The target was thioredoxin.

Target sequence: MPSPIQVTDFSFEKEVVNSEKLVLVDFWAPWCGPCRMISPVIDELAQEYVEQVKIVKINTDENPSISAEYGIRSIPTLMLFKDGKRVDTVIGAVPKSTLTNALKKYL

Starting binder sequence: SDAGLSPEEKKAKRIERLKISIKRLKRIQKRNRGQIREVKEKIKNGDGSLEKNLKREKKLKEHLKMFKALKKEVEEELKALL

Folding the sequences together gives this model.
């Protein structure tokens, strides 16, 4: 069963920047209630889009370098990467349809 | 998806992604070096907790070493493709 990949400051290059697939990045932290609320939606998307989208999660408490690089100011923040570049950002614990619509723009 | 691309097109996209990685890793290293300078100044001036600042300095130096190694790896991969 496909599930989101946990990435770090040091695996982000391999897992996100160098991905051939569209990547959805979930910036989260353990203390973040809304992050936990969206987690089941992220799990659903990982299964539904397994062939088209790579879904990763990065813990902002443990991985400050990537968080600083992309200017993360609140969590959850969800970013879409294509061809090594950030192409979209969705802030907050949004409905699944908001994320699905965002994904479809770049598929 | 790269499924419909020629080998040359896939190679070109990979080269571009590696170039993006190198630029990003340069920015991260520059930021890390600045953060190391800041924490060293705090230690010198006695600002904040010495124990926390020493731990932060050590962590930042370890991160810098790892980002340098990663950039070298990416540069070698790019060189092999060019």
């Amino acid at each position: 069963m496909p599930s989101p990949i946990q990435v770090t400051d040091f695996s982000f290059e391999k897992e996100v920047v160098n991905s051939e697939k569209l990547v959805l990045v979930d910036f989260w932290a353990p203390w973040c209630g809304p992050c936990r609320m969206i987690s089941p939606v992220i799990d659903e998307l990982a299964q539904e889009y397994v062939e088209q989208v790579k879904i990763v999660k990065i813990n902002t408490d443990e991985n400050p370098s990537i968080s600083a690089e992309y200017g993360i100011r609140s969590i959850p923040t969800l970013m879409l990467f294509k061809d090594g570049k950030r192409v979209d950002t969705v802030i907050g614990a949004v409905p699944k349809s908001t994320l699905t619509n965002a994904l479809k723009k770049y598929l | 998806s790269d499924a419909g691309l020629s080998p040359e097109e896939k190679k070109a996209k990979r080269i571009e992604r590696l170039k993006i990685s190198i630029k990003r890793l340069k920015r991260i290293q520059k930021r890390n070096r600045g953060q190391i300078r800041e924490v060293k100044e705090k230690i010198k001036n006695g600002d904040g907790s010495l124990e926390k600042n020493l731990k932060r300095e050590k962590k930042l130096k370890e991160h810098l070493k790892m980002f340098k190694a990663l950039k070298k790896e990416v540069e070698e991969e790019l060189k092999a493709l060019l």

All structures and binding effects reported here were computed rather than measured, and may be mistaken.

## Design 1: K11A

Lys11, in the binder's first helix, had no steady contact with the target. The K11A variant was predicted to bind about as tightly as the starting design, which remained the incumbent. Alanine made no contact either, suggesting that this side chain contributed little.

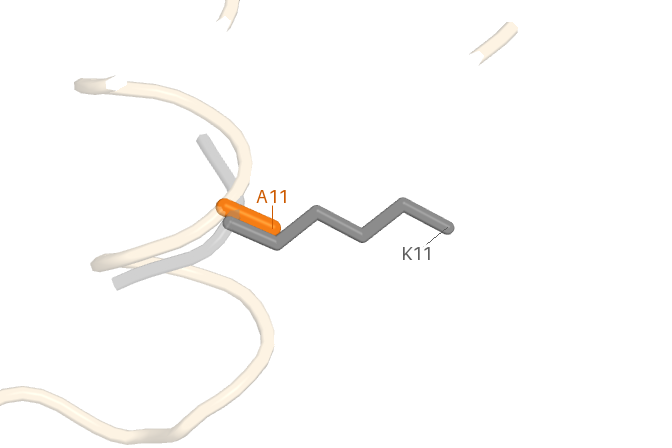
K11A, with no target residue near enough to draw; close-ups show old side chains in gray, new ones in orange and target residues in blue. Dashes in these pictures mark polar contacts in a single prediction; the text goes by what most predictions agree on, which may be fewer bonds.

## Design 2: K13H+R24V+L25F+F67Q

Binder Lys13 formed a salt bridge with target Asp83. Binder Arg24 paired with target Glu13 and lay against Phe12, Glu69 and Tyr70. The binder's Leu25 also touched Glu13, and its Phe67 met target Asp9, Phe10 and Ser65. The substitutions left the predicted hold far looser than the incumbent's. No reliable pose emerged; losing both salt bridges was a plausible but unisolated cause.

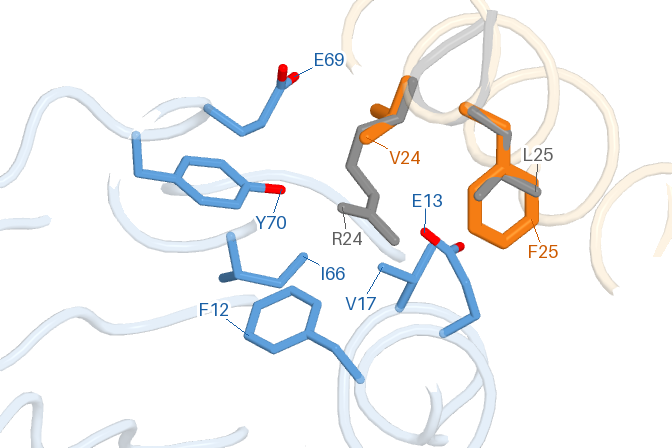
R24V and L25F overlaid on the earlier pose, near target Phe12, Glu13, Glu69 and Tyr70.

## Design 3: D2K+I20Y+S21K+R27H

Binder Asp2 lay near the like-charged target Glu20, and binder Ile20 rested on target Gly84 and Lys85. The binder's Ser21 hydrogen-bonded to target Glu13, while its Arg27 paired with Glu69. Per the model, the combination severely impaired recognition. The complex could not be placed with confidence, and the added bulk at 20 and 21 may have outweighed any relief of charge repulsion.

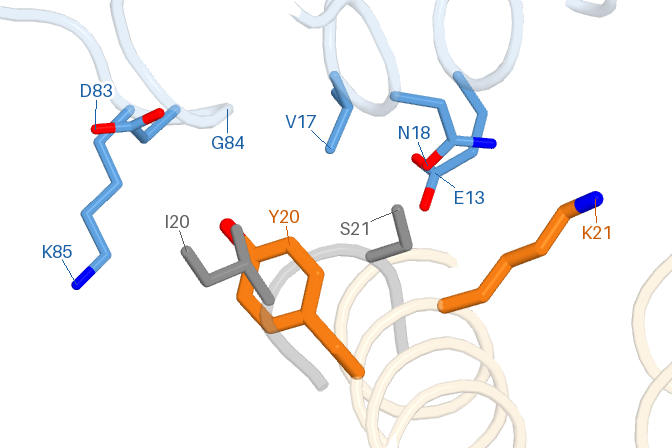
I20Y and S21K near target Glu13, Val17, Asn18, Gly84 and Lys85.

## Design 4: D2Y+R17K+S21Y+R24Y

Alongside binder Asp2, Ser21 and Arg24, this design replaced Arg17, which lay against target Asn18 and Asp83. The variant was predicted to bind far worse than the incumbent. Its placement was uncertain, perhaps because the tyrosines at 21 and 24 crowded target Glu13.

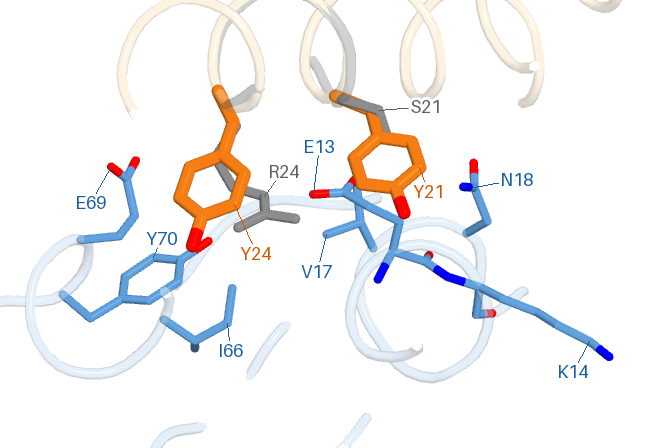
R24Y and S21Y overlaid on the earlier pose, near target Glu13, Asn18, Glu69 and Tyr70.

## Design 5: L54E

Leu54, in the binder's second helix, made no lasting target contact. Given L54E, the model expected essentially unaltered binding, and the incumbent stayed. The glutamate did not engage the target either, and binder Arg24 lost its packing on target Phe12 and Glu13 at no evident cost.

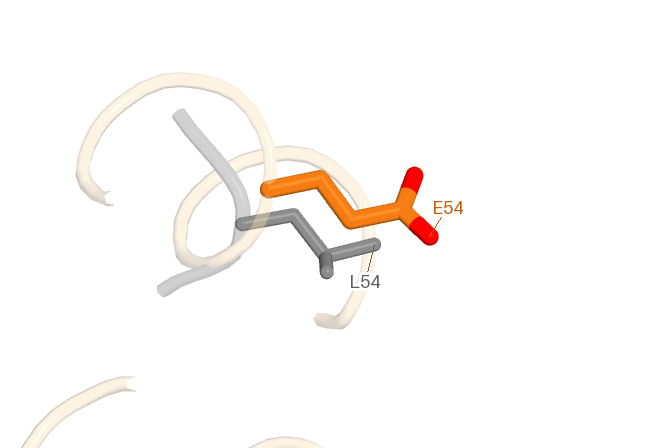
L54E, with no target residue within drawing range.

## Design 6: K13E+L25V+I28P+F67Y

Binder Ile28 rested on target Glu69, while binder Lys13, Leu25 and Phe67 met target Asp83, Glu13 and the Phe10 region, respectively. After these substitutions, predicted affinity was far lower. No dependable pose remained. Charge reversal beside Asp83 and a helix-breaking proline were both plausible causes, though neither was tested alone.

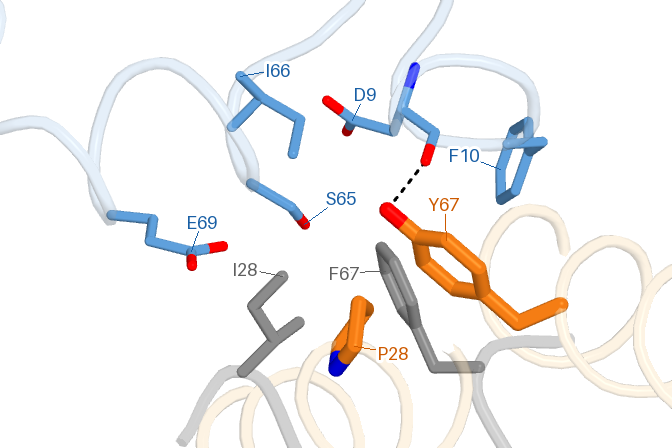
F67Y and I28P near target Asp9, Phe10, Ser65 and Glu69.

## Design 7: S21K

Binder Ser21, in the first helix, hydrogen-bonded to target Glu13. The S21K variant was expected to bind far less tightly than the incumbent. Although lysine could in principle pair with glutamate, no convincing complex formed. Together with the earlier tyrosine variant, this suggested little room for a large side chain.

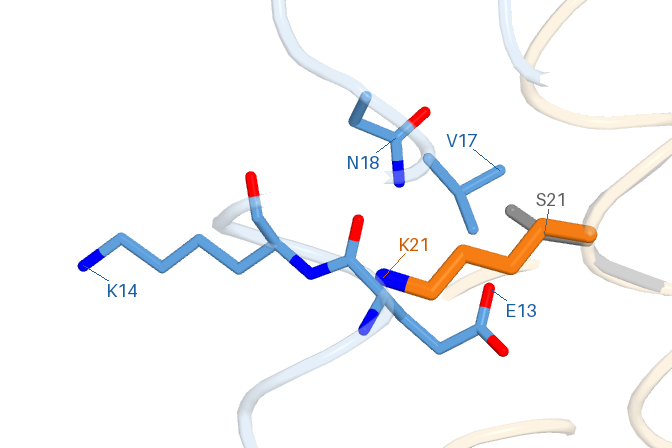
S21K overlaid on the earlier pose, near target Glu13, Lys14, Val17 and Asn18.

## Design 8: F67L

Binder Phe67, in the second helix, lay against target Asp9, Phe10 and Ser65. F67L left the modelled hold much looser. The pose became unreliable, suggesting that hydrophobicity alone could not replace a broad aromatic ring.

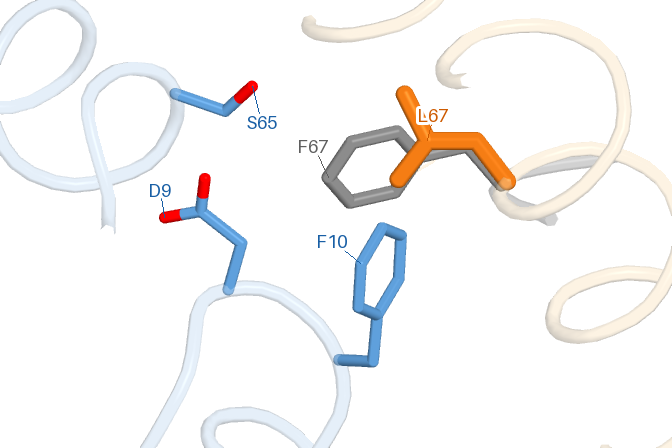
F67L near target Asp9, Phe10 and Ser65.

## Design 9: R17H

Binder Arg17 reached from the first helix to target Asn18 and Asp83. Per the model, R17H greatly impaired recognition. No well-defined pose resulted, possibly because the shorter, mostly neutral histidine lacked arginine's reach and guanidinium group beside these polar loop residues.

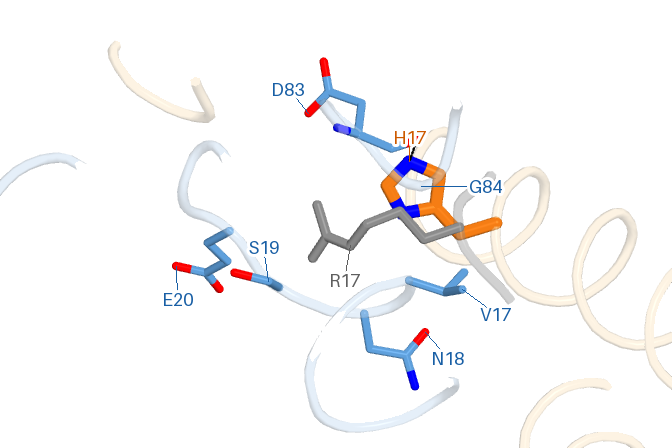
R17H near target Asn18, Glu20 and Asp83.

## Design 10: R31Y

Binder Arg31 touched target Ala68 and formed a salt bridge with Glu69. The R31Y variant was predicted to bind about as well as the incumbent and was not retained. Tyrosine kept the Ala68 contact but lost the bridge. Binder Arg24 left target Tyr70 and paired with Glu69, while binder Ser21 gained a hydrogen bond to target Asn18, which may have compensated.

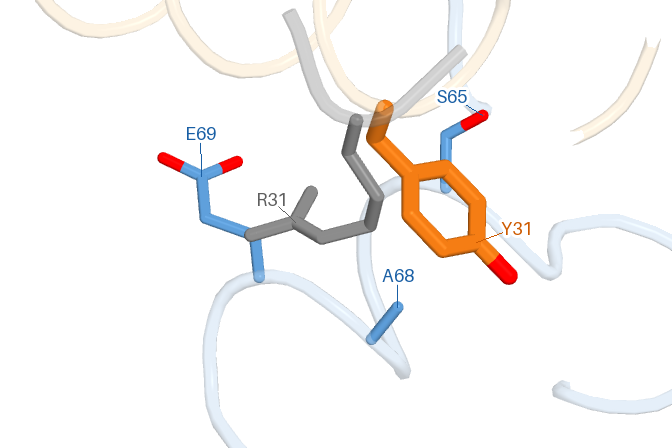
R31Y near target Ser65, Ala68 and Glu69.

## Design 11: I28Q

Binder Ile28 presented a nonpolar side chain to target Glu69. Given I28Q, the model expected improved binding, and the variant became the incumbent. Glutamine kept that packing and hydrogen-bonded to Glu69 and the backbone of target Ser65, so its amide probably suited this polar surface. Binder Arg24 and Ser21 shifted as in the preceding design, while binder Arg31 lost its contacts with target Ala68 and Glu69.

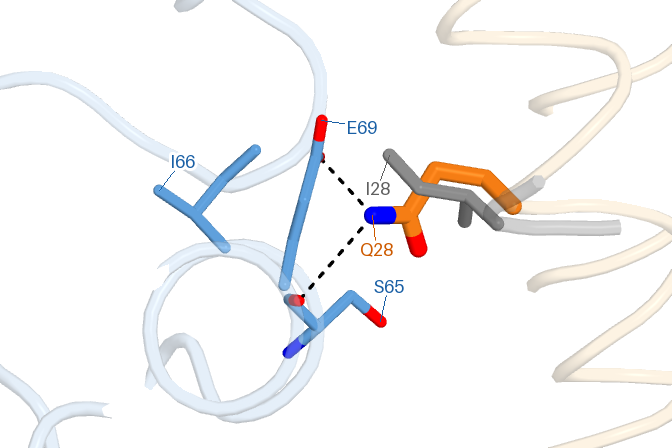
I28Q near target Ser65, Ile66 and Glu69.

## Design 12: R24K

Binder Arg24 now formed salt bridges with both target Glu13 and Glu69, and touched Phe12. After R24K, computed affinity was far below the incumbent's. No trustworthy pose was found. In this background, lysine's smaller charged group may have been unable to span both carboxylates.

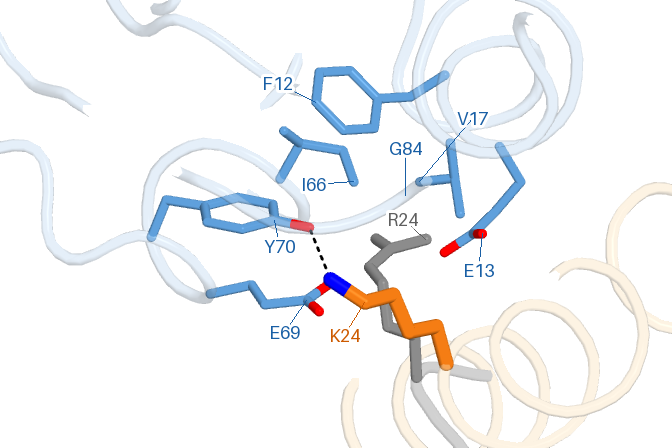
R24K near target Phe12, Glu13, Glu69 and Tyr70.

## Design 13: R17F

Binder Arg17 still rested against target Asn18 and Asp83. The R17F variant was expected to bind far less tightly than the incumbent. Its position was poorly defined, again suggesting that a ring could not stand in for the long, polar arginine.

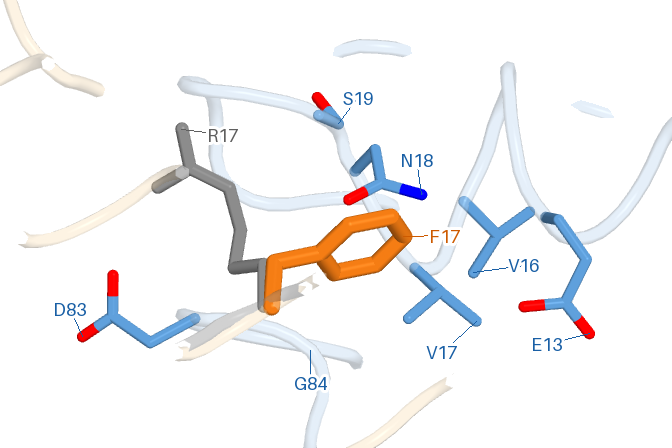
R17F overlaid on the earlier pose, near target Val17, Asn18 and Asp83.

## Design 14: M66K

Binder Met66, in the second helix, lay against target Phe10. M66K left the predicted hold tighter and joined I28Q in the incumbent. Lysine touched the same ring, so the contacts did not explain the gain, although a positive charge may have suited this generally acidic surface.

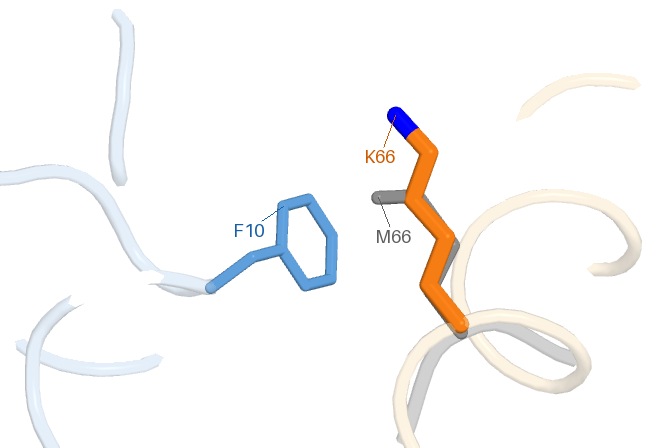
M66K beside target Phe10.

## Design 15: R17E+L25Q+K66M+F67I

Binder Arg17 met target Asn18 and Asp83, and binder Leu25 met target Glu13. The binder's Lys66 and Phe67 shared target Phe10, with Phe67 also touching Ser65. Per the model, these substitutions severely impaired recognition. No credible pose remained, consistent with earlier single substitutions that removed Arg17 or the ring at 67, though individual effects could not be separated.

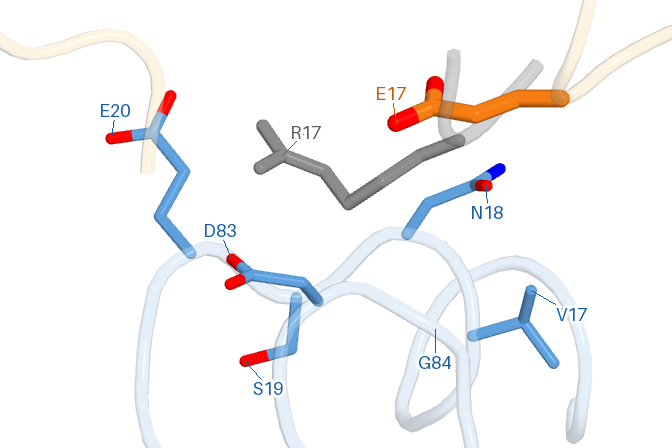
R17E near target Asn18, Glu20 and Asp83.

## Design 16: R24K+Q28I+N32E+F67Y

Binder Arg24 bridged target Glu13 and Glu69, touched Phe12 and by now hydrogen-bonded to Tyr70. Binder Gln28 hydrogen-bonded to target Glu69, binder Asn32 had no steady partner, and binder Phe67 met target Phe10 and Ser65. The variant was predicted to bind better and replaced the incumbent.

Binder Lys24 kept the Glu13 bridge and Tyr70 hydrogen bond but only packed against Glu69, while the restored Ile28 merely grazed the target. Binder Glu32 hydrogen-bonded to target Ser65, and binder Tyr67 preserved the aromatic packing while adding a hydrogen bond to the backbone of target Asp9. The binder's Arg31 regained target Ala68 and Glu69, and its His63 hydrogen-bonded to Asp9. These gains may explain why Lys24 was tolerated here, but no single substitution could be credited.

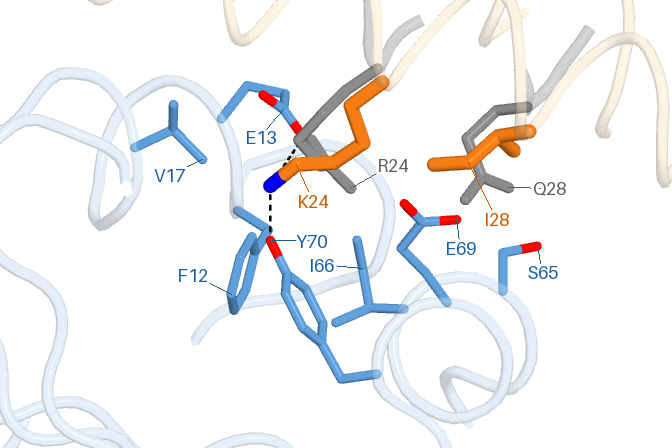
R24K and Q28I near target Glu13, Ser65, Glu69 and Tyr70.

## What the target favored

Design 16 was the best overall, with a confidently modelled interface and far better predicted binding than the starting design. It retained R24K+N32E+M66K+F67Y.

Final binder sequence: SDAGLSPEEKKAKRIERLKISIKKLKRIQKRERGQIREVKEKIKNGDGSLEKNLKREKKLKEHLKKYKALKKEVEEELKALL

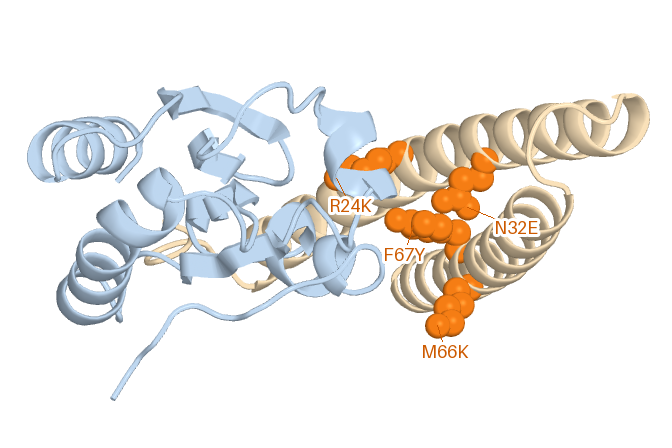
The final complex, with the target in pale blue, the binder in pale orange and side chains differing from the start as orange spheres.

The predictions favored a first helix offering positive side chains to the target's acidic residues: binder Lys13 and Arg17 near Asp83, position 24 at Glu13, and Arg27 and Arg31 at Glu69, although Arg31 was replaceable. Binder position 21 suited a small hydrogen-bonding serine, with Ile20 and Leu25 packing nearby. Target Ser65 accepted a polar partner, either binder Gln28 or, in the final combination, Glu32. On the second helix, the predictions favored an aromatic ring at 67 and lysine at 66 against target Phe10, with binder His63 meeting target Asp9.

They argued against replacing binder Arg17, enlarging Ser21 or making position 67 aliphatic. Lysine at 24 was disfavored as a lone substitution and tolerated only alongside other changes.